The target was a DUF371 domain-containing protein.

Target sequence: MIILDEIEFEGCEKIKATHRTTIEVTKENYITERGDCIIGINSNKSVVDLNKTTKEFLKSGNEIIIEIRVENISDKIIAIGSPNLLLTNQKSIVIRKSDFIDDRTMAIKSNKAAIDVDRKIVEILKNKARGKLILWKR

Starting minibinder sequence: MELYEILERLGVDPESFFEADDEIMEVARRRGISDSDQDELSYLGMRLYRLYESGRISARTLVSVLVAVLYYISRREPESAFRALKRVLASN

Modelled complex:
Amino acid sequence: MIILDEIEFEGCEKIKATHRTTIEVTKENYITERGDCIIGINSNKSVVDLNKTTKEFLKSGNEIIIEIRVENISDKIIAIGSPNLLLTNQKSIVIRKSDFIDDRTMAIKSNKAAIDVDRKIVEILKNKARGKLILWKR
Amino acid sequence: MELYEILERLGVDPESFFEADDEIMEVARRRGISDSDQDELSYLGMRLYRLYESGRISARTLVSVLVAVLYYISRREPESAFRALKRVLASN
Repeated sequence: MIILDEIEFEGCEKIKATHRTTIEVTKENYITERGDCIIGINSNKSVVDLNKTTKEFLKSGNEIIIEIRVENISDKIIAIGSPNLLLTNQKSIVIRKSDFIDDRTMAIKSNKAAIDVDRKIVEILKNKARGKLILWKR
Repeated sequence: MELYEILERLGVDPESFFEADDEIMEVARRRGISDSDQDELSYLGMRLYRLYESGRISARTLVSVLVAVLYYISRREPESAFRALKRVLASN
């Protein structure tokens, strides 16, 4: 397996990670009332900032493995890209269980949404730990 | 209580919109509306709210559209709900 990209983010007390269909990481430094998909804030990257090779891989519709890593614990998400991905949003990265695409969408047909993320990871993030999304190809 | 009366009681401040939206999304889930259609509904709903928040549409228009959306979602007609939302979005 080969690393395509890495995204760094911070946890926050207000993280709920209860959304049933999506996972989101945002460059914003706050979580709104609609933020139950958010697992990370103050991200160093949004979808627009993914490197060119990663964007090409995603737009080819390939399977991608997305690892959430916090401290010594990780959780793995399996999803796919799509030729219809925009990858233009300046603030966020969204992973979706569905096949809906907007400008924040990085990956679709995910096997996990925010509610499915390991609760141990969520609790550590709620204590303001730093985390990473690590994008792997097989 | 009639559906219209329920929505009028929800009001049109930021908190009332999110309460109404939560109800619509719960109905969508219970009616088996697909995850993709639920994501689209959420996307269009937030765009509608932003028009209201910016003053581009009235509270009466917001409530009217949400009533129509709830009606169509409860009947498992998501395409009709999208059409109602898109009509207002395209006009503003």

All structures and outcomes described here were predicted by computation, and none was measured in an assay.

## Step 1: F18V/S42E

Binder F18, in helix 2, had packed against target R34, which S42 in helix 3 only grazed. The pair of edits came out ahead in the prediction and gave the new parent sequence. V18 lay against target E33 and R34, while E42 hydrogen-bonded and packed with target H19 and formed a salt bridge to R34. Binder R29 also settled against target R20. Glutamate's reach and charge probably suited this site, though neither edit was tested alone.

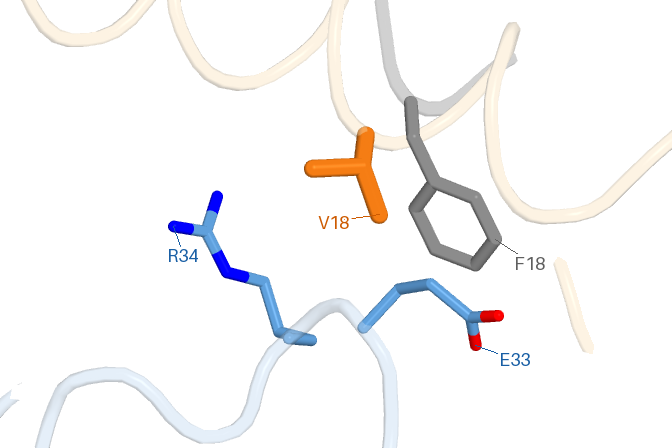
F18V beside target E33 and R34, with the old side chain gray, the new one orange and target residues blue. Dashes in these pictures mark polar contacts in a single prediction; some don't hold up in repeat predictions, and the text doesn't count them.

## Step 2: D22E/D39S/E40K

Binder D22 had formed a salt bridge with target R34. In helix 3, D39 had hydrogen-bonded to target T21 and S98, paired with R96 and, like its neighbor E40, rested on target F100. The variant ranked far worse, with no reliable placement on the target. Losing the D39 network was a plausible cause, but the edits could not be separated.

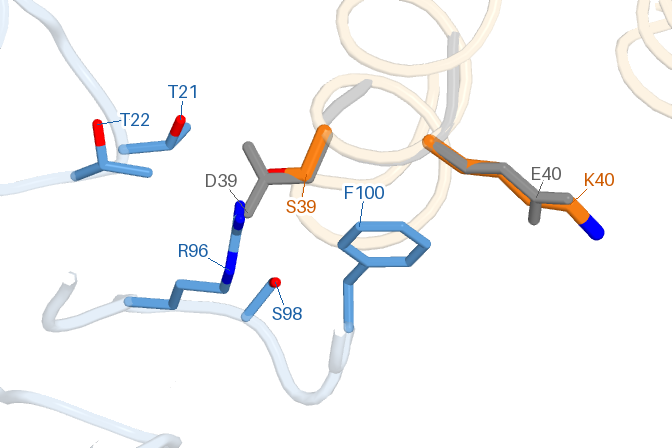
D39S/E40K overlaid on the parent's pose, near target T21, R96, S98 and F100.

## Step 3: V18I/R29M/E42K

Binder V18 had touched target E33 and R34, R29 had lain against R20 despite their like charges, and E42 had engaged H19 and R34. This combination came out far behind in the prediction, and its binding mode was uncertain. Lysine at 42 would put a positive charge beside target R34, perhaps replacing attraction with repulsion.

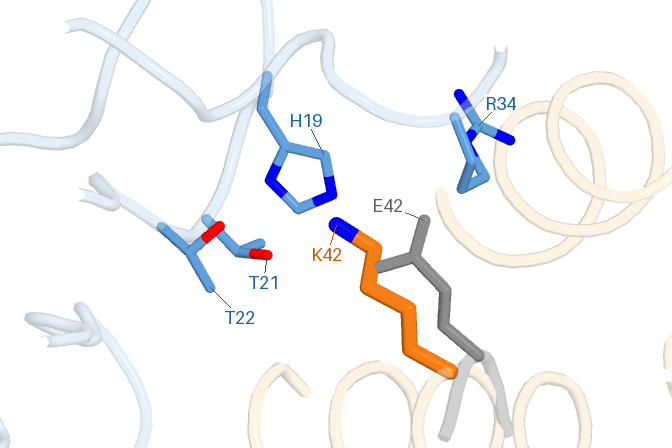
E42K overlaid on the parent's pose, near target H19, T21, T22 and R34.

## Step 4: S36F/E42V/Y43T

In helix 3, S36 had hydrogen-bonded to target D99, E42 had contacted H19 and R34, and Y43 had packed on F100 and D102. The result ranked far worse and could not be docked with confidence. Removing a charge and an aromatic ring while adding bulk at 36 offered several possible causes.

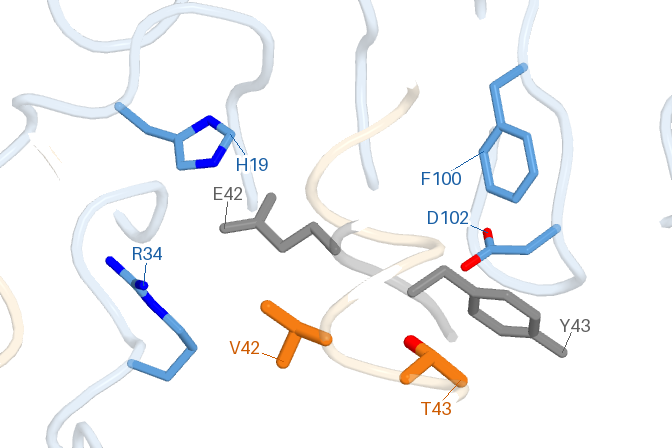
Y43T/E42V overlaid on the parent's pose, near target H19, R34, F100 and D102.

## Step 5: S36A

This edit removed the binder hydroxyl that had hydrogen-bonded to target D99. The ranking was about level, and the parent sequence was kept. A36 brushed target S98, D99 and F100, while binder E15 came up against the like-charged target E33. The hydrogen bond therefore appeared dispensable.

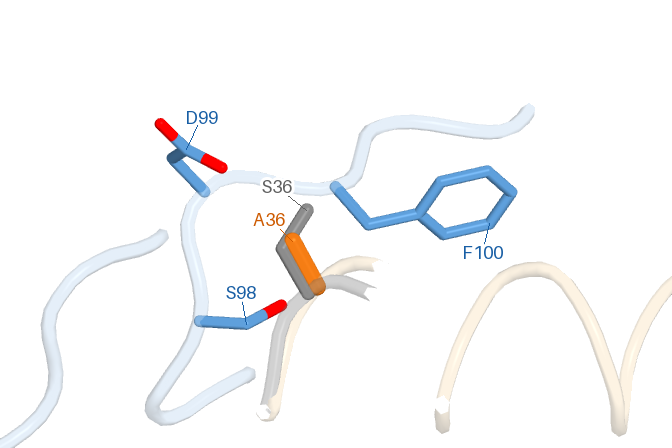
S36A beside target S98, D99 and F100.

## Step 6: Y43W

The ring of binder Y43 had rested on target F100 and D102. Tryptophan came out roughly even in the prediction and was not carried forward. It packed on the same residues, suggesting that a broad aromatic face mattered more than the tyrosine hydroxyl.

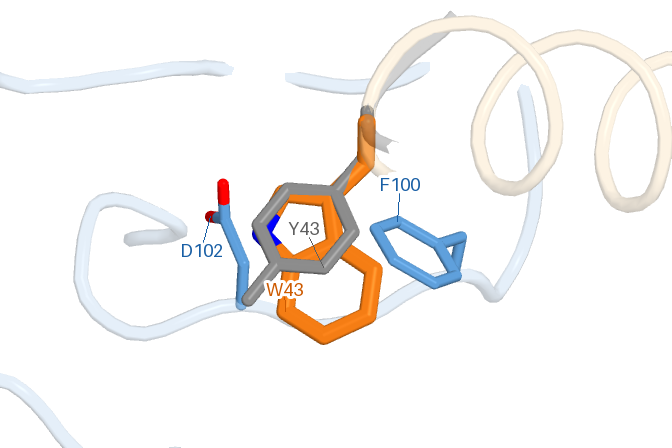
Y43W beside target F100 and D102.

## Step 7: Q38N

Binder Q38, in helix 3, had made only glancing contact with target T21. Shortening it to asparagine ranked worse. N38 had no consistent contact with the target, so reach may have mattered, although so faint a contact did not fully explain the drop.

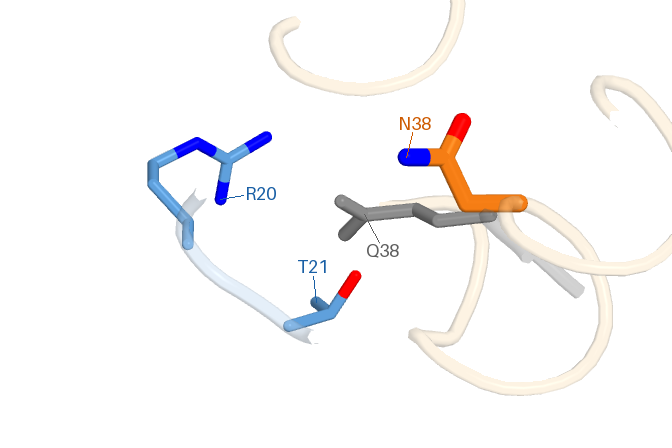
Q38N near target R20 and T21.

## Step 8: D39P/Y43K

Binder D39 had linked target T21, R96, S98 and F100, while Y43 had covered F100 and D102. These edits fell far behind in the prediction, leaving no dependable model of the complex. Proline lacks the carboxylate and tends to disrupt helices, and lysine has no ring, so either could have been responsible.

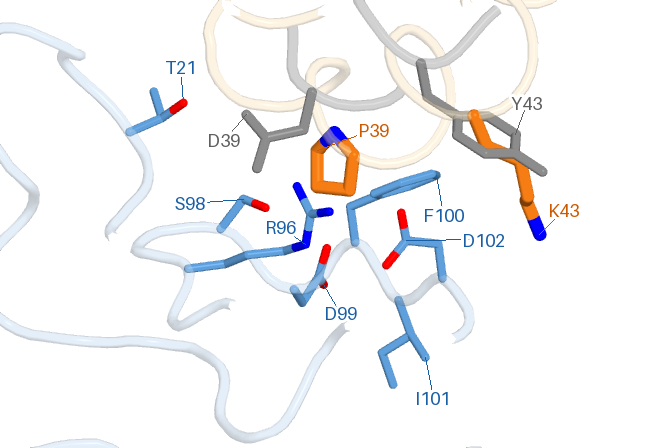
D39P/Y43K overlaid on the parent's pose, near target T21, R96, F100 and D102.

## Step 9: D39N

An amide of similar size replaced the binder carboxylate that had hydrogen-bonded to target T21 and S98 and paired with R96. Even this conservative edit ranked far worse, and the binder could not be placed reliably. Asparagine can still form hydrogen bonds but cannot make a salt bridge, which pointed to the negative charge as the likely requirement.

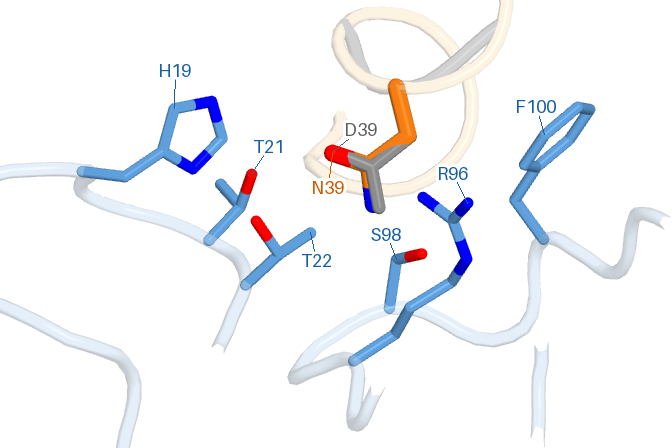
D39N overlaid on the parent's pose, near target T21, R96, S98 and F100.

## Step 10: E42V

Binder E42 had bridged target H19 and R34. Valine alone came out far behind in the prediction, with an uncertain binding mode, so it could by itself have accounted for step 4. The starting serine had also lacked those bonds, so valine's branched, nonpolar side chain may have been an added burden in this polar, helical position.

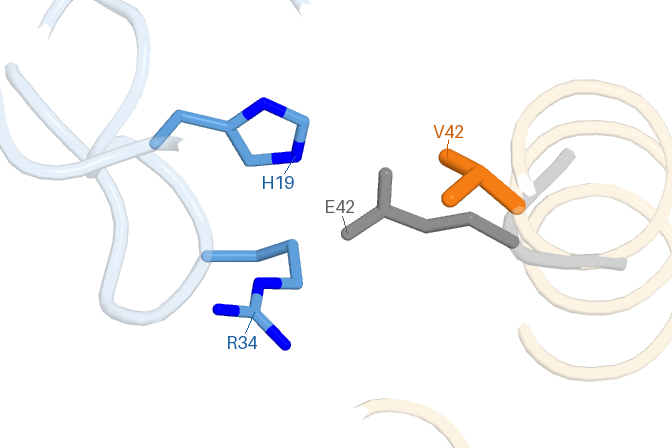
E42V overlaid on the parent's pose, near target H19 and R34.

## Step 11: Y43L

Leucine replaced the binder ring that had packed on target F100 and D102. The variant ranked far worse and yielded no trustworthy complex. Since tryptophan had been tolerated, this patch seemed to need a large, flat side chain, and hydrophobicity alone was apparently insufficient.

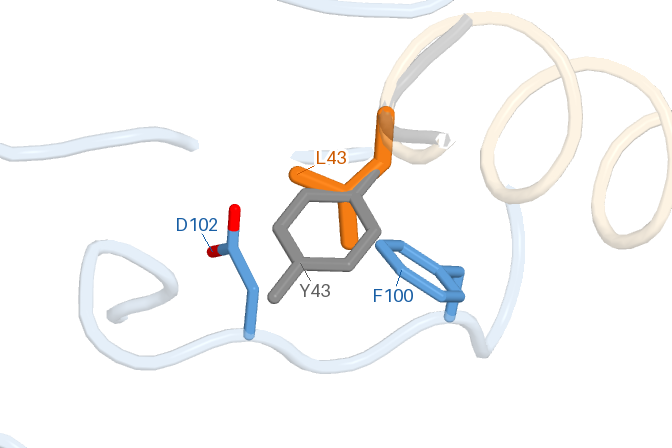
Y43L overlaid on the parent's pose, near target F100 and D102.

## Step 12: D22N/S36V/Q38F

Binder D22 had paired with target R34, S36 had hydrogen-bonded to D99, and Q38 had skimmed T21. Together the edits came out far behind in the prediction. V36 packed on target F100 and F38 on T21, but N22 made no lasting contact. Because the S36 hydrogen bond had seemed expendable, the lost charge or the added bulk was the likelier cause.

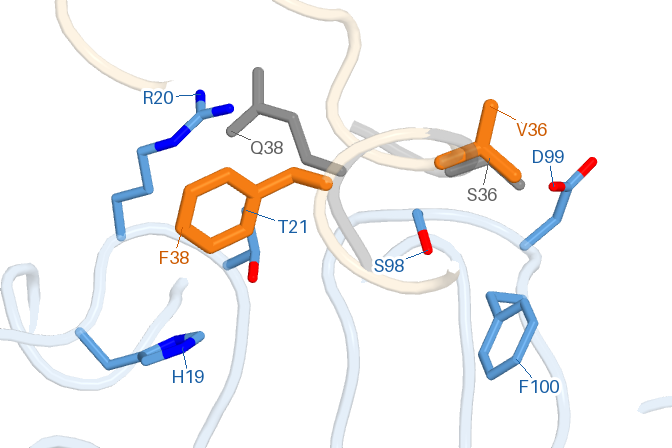
S36V/Q38F beside target T21, S98, D99 and F100.

## Step 13: L10F/R29Y/F82I

Binder L10 in helix 1 and F82 in helix 5 had made no steady target contact, whereas R29 in helix 2 had pressed against the positively charged target R20. This variant ranked better and became the parent sequence. Y29 kept the packing on R20, and binder E26 gained a salt bridge to that arginine. Relief of charge repulsion was a reasonable explanation, although F10 and I82, still off the interface, might have contributed indirectly.

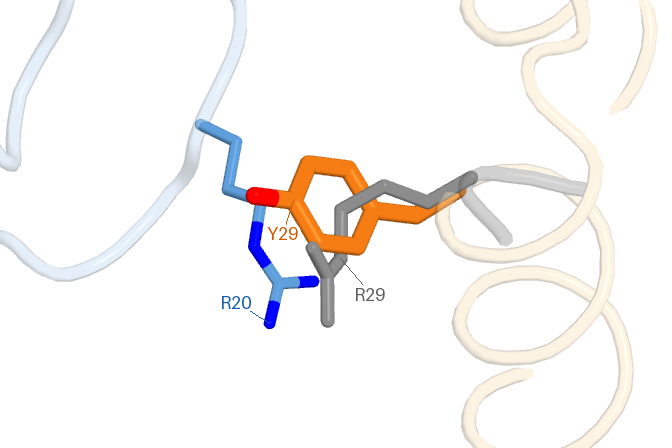
R29Y beside target R20.

## Step 14: S36M/D39L/E42N

Binder S36 had hydrogen-bonded to target D99, D39 had engaged T21, R96, S98 and F100, and E42 had hydrogen-bonded to H19 in this parent. The prediction put the variant far behind, without a well-defined position on the target. Both acids were gone, consistent with the losses seen when each was replaced alone.

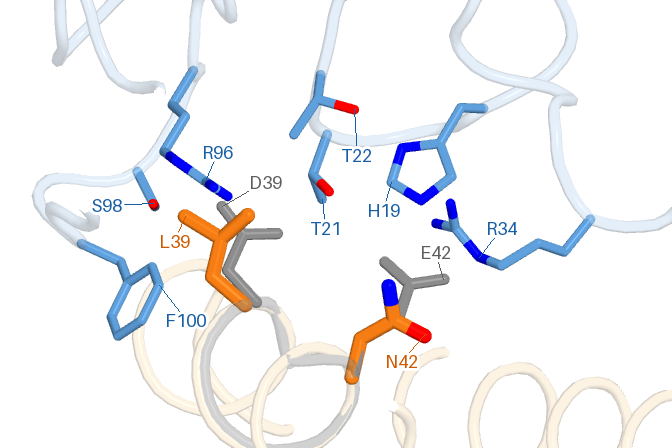
D39L/E42N overlaid on the parent's pose, near target H19, T21, R34 and R96.

## Step 15: E40D

Binder E40 had packed against target F100. Aspartate, with the same charge but one methylene fewer, ranked far worse and left the binding mode unresolved. The longer side chain may have been needed to lie against the ring, or aspartate's lower helix propensity may have unsettled helix 3.

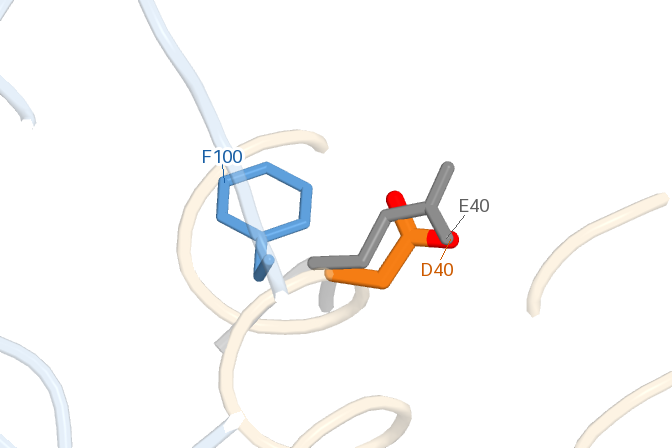
E40D near target F100.

## Step 16: V18Y/Y29I/G45I

In this parent, binder V18 had touched target E33 and Y29 had touched R20, while G45 in helix 3 had no regular partner. The variant came out behind in the prediction. Y18 and I29 kept those contacts, and I45 found none. Binder D22 regained its salt bridge to target R34, absent from this parent's model, but E26 lost its bridge to R20. That loss may have contributed, though no edit was isolated.

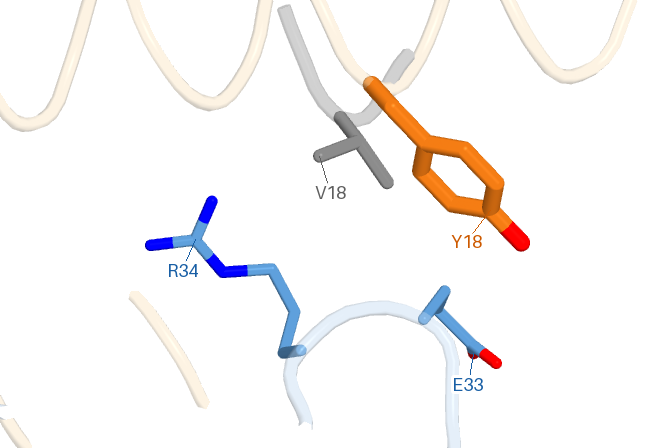
V18Y beside target E33 and R34.

## Step 17: P14L

Binder P14, in helix 2, had made no sustained contact with the target. Leucine ranked better and was carried forward. L14 lightly touched target T32 and E33, binder E15 packed on E33, and the salt bridge from binder D22 to target R34 returned. With so little direct contact, the gain may have come from helix 2 seating differently once the proline was gone.

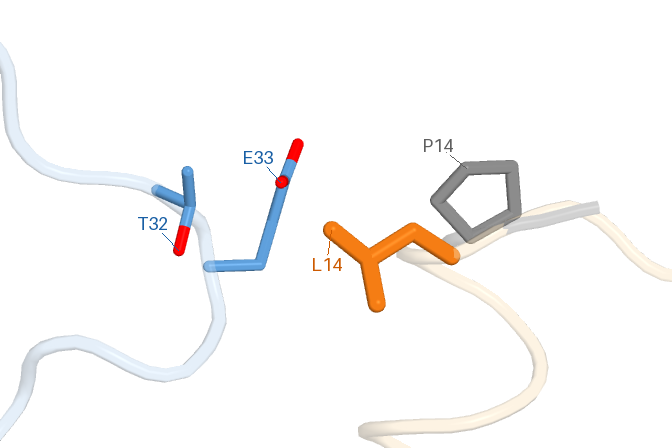
P14L beside target T32 and E33.

## The resulting design

The best design overall carried L10F/P14L/F18V/R29Y/S42E/F82I. It ranked far better than the starting sequence, and its interface was predicted with confidence.

Final sequence: MELYEILERFGVDLESFVEADDEIMEVAYRRGISDSDQDELEYLGMRLYRLYESGRISARTLVSVLVAVLYYISRREPESAIRALKRVLASN

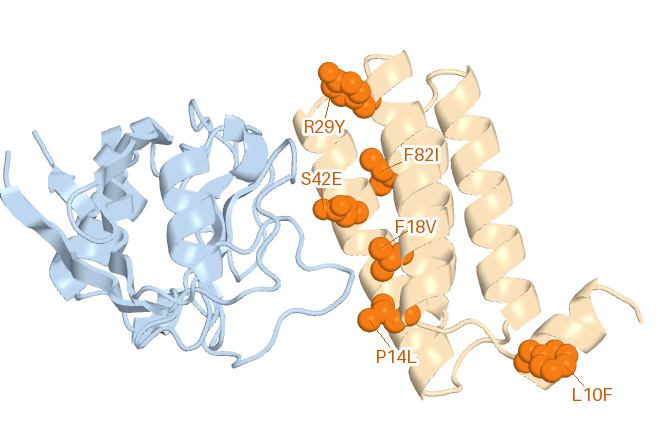
The final complex, with the target pale blue, the binder pale orange and side chains that differ from the start as orange spheres.

## What the predictions favored

On binder helix 3, the predictions favored aspartate at 39, facing target T21, R96 and S98, and glutamate at 42, between H19 and R34. Target F100 called for a large aromatic at binder 43, either tyrosine or tryptophan, and glutamate rather than aspartate at 40. Position 36 accepted serine or alanine, and glutamine was preferred to asparagine at 38. Binder D35 and M46 added packing but were never varied.

On helix 2, the favored arrangement met the target's arginines with acids: D21 and D22 at R34, and E26 at R20. V18 and Y29 supplied uncharged packing, though both arrived alongside other edits, and leucine was preferred to proline at 14.

The predictions argued most clearly against neutralizing binder D39, putting valine at 42, shortening E40 or removing the ring at 43. Less directly, they also disfavored positive binder residues facing target R20 or R34.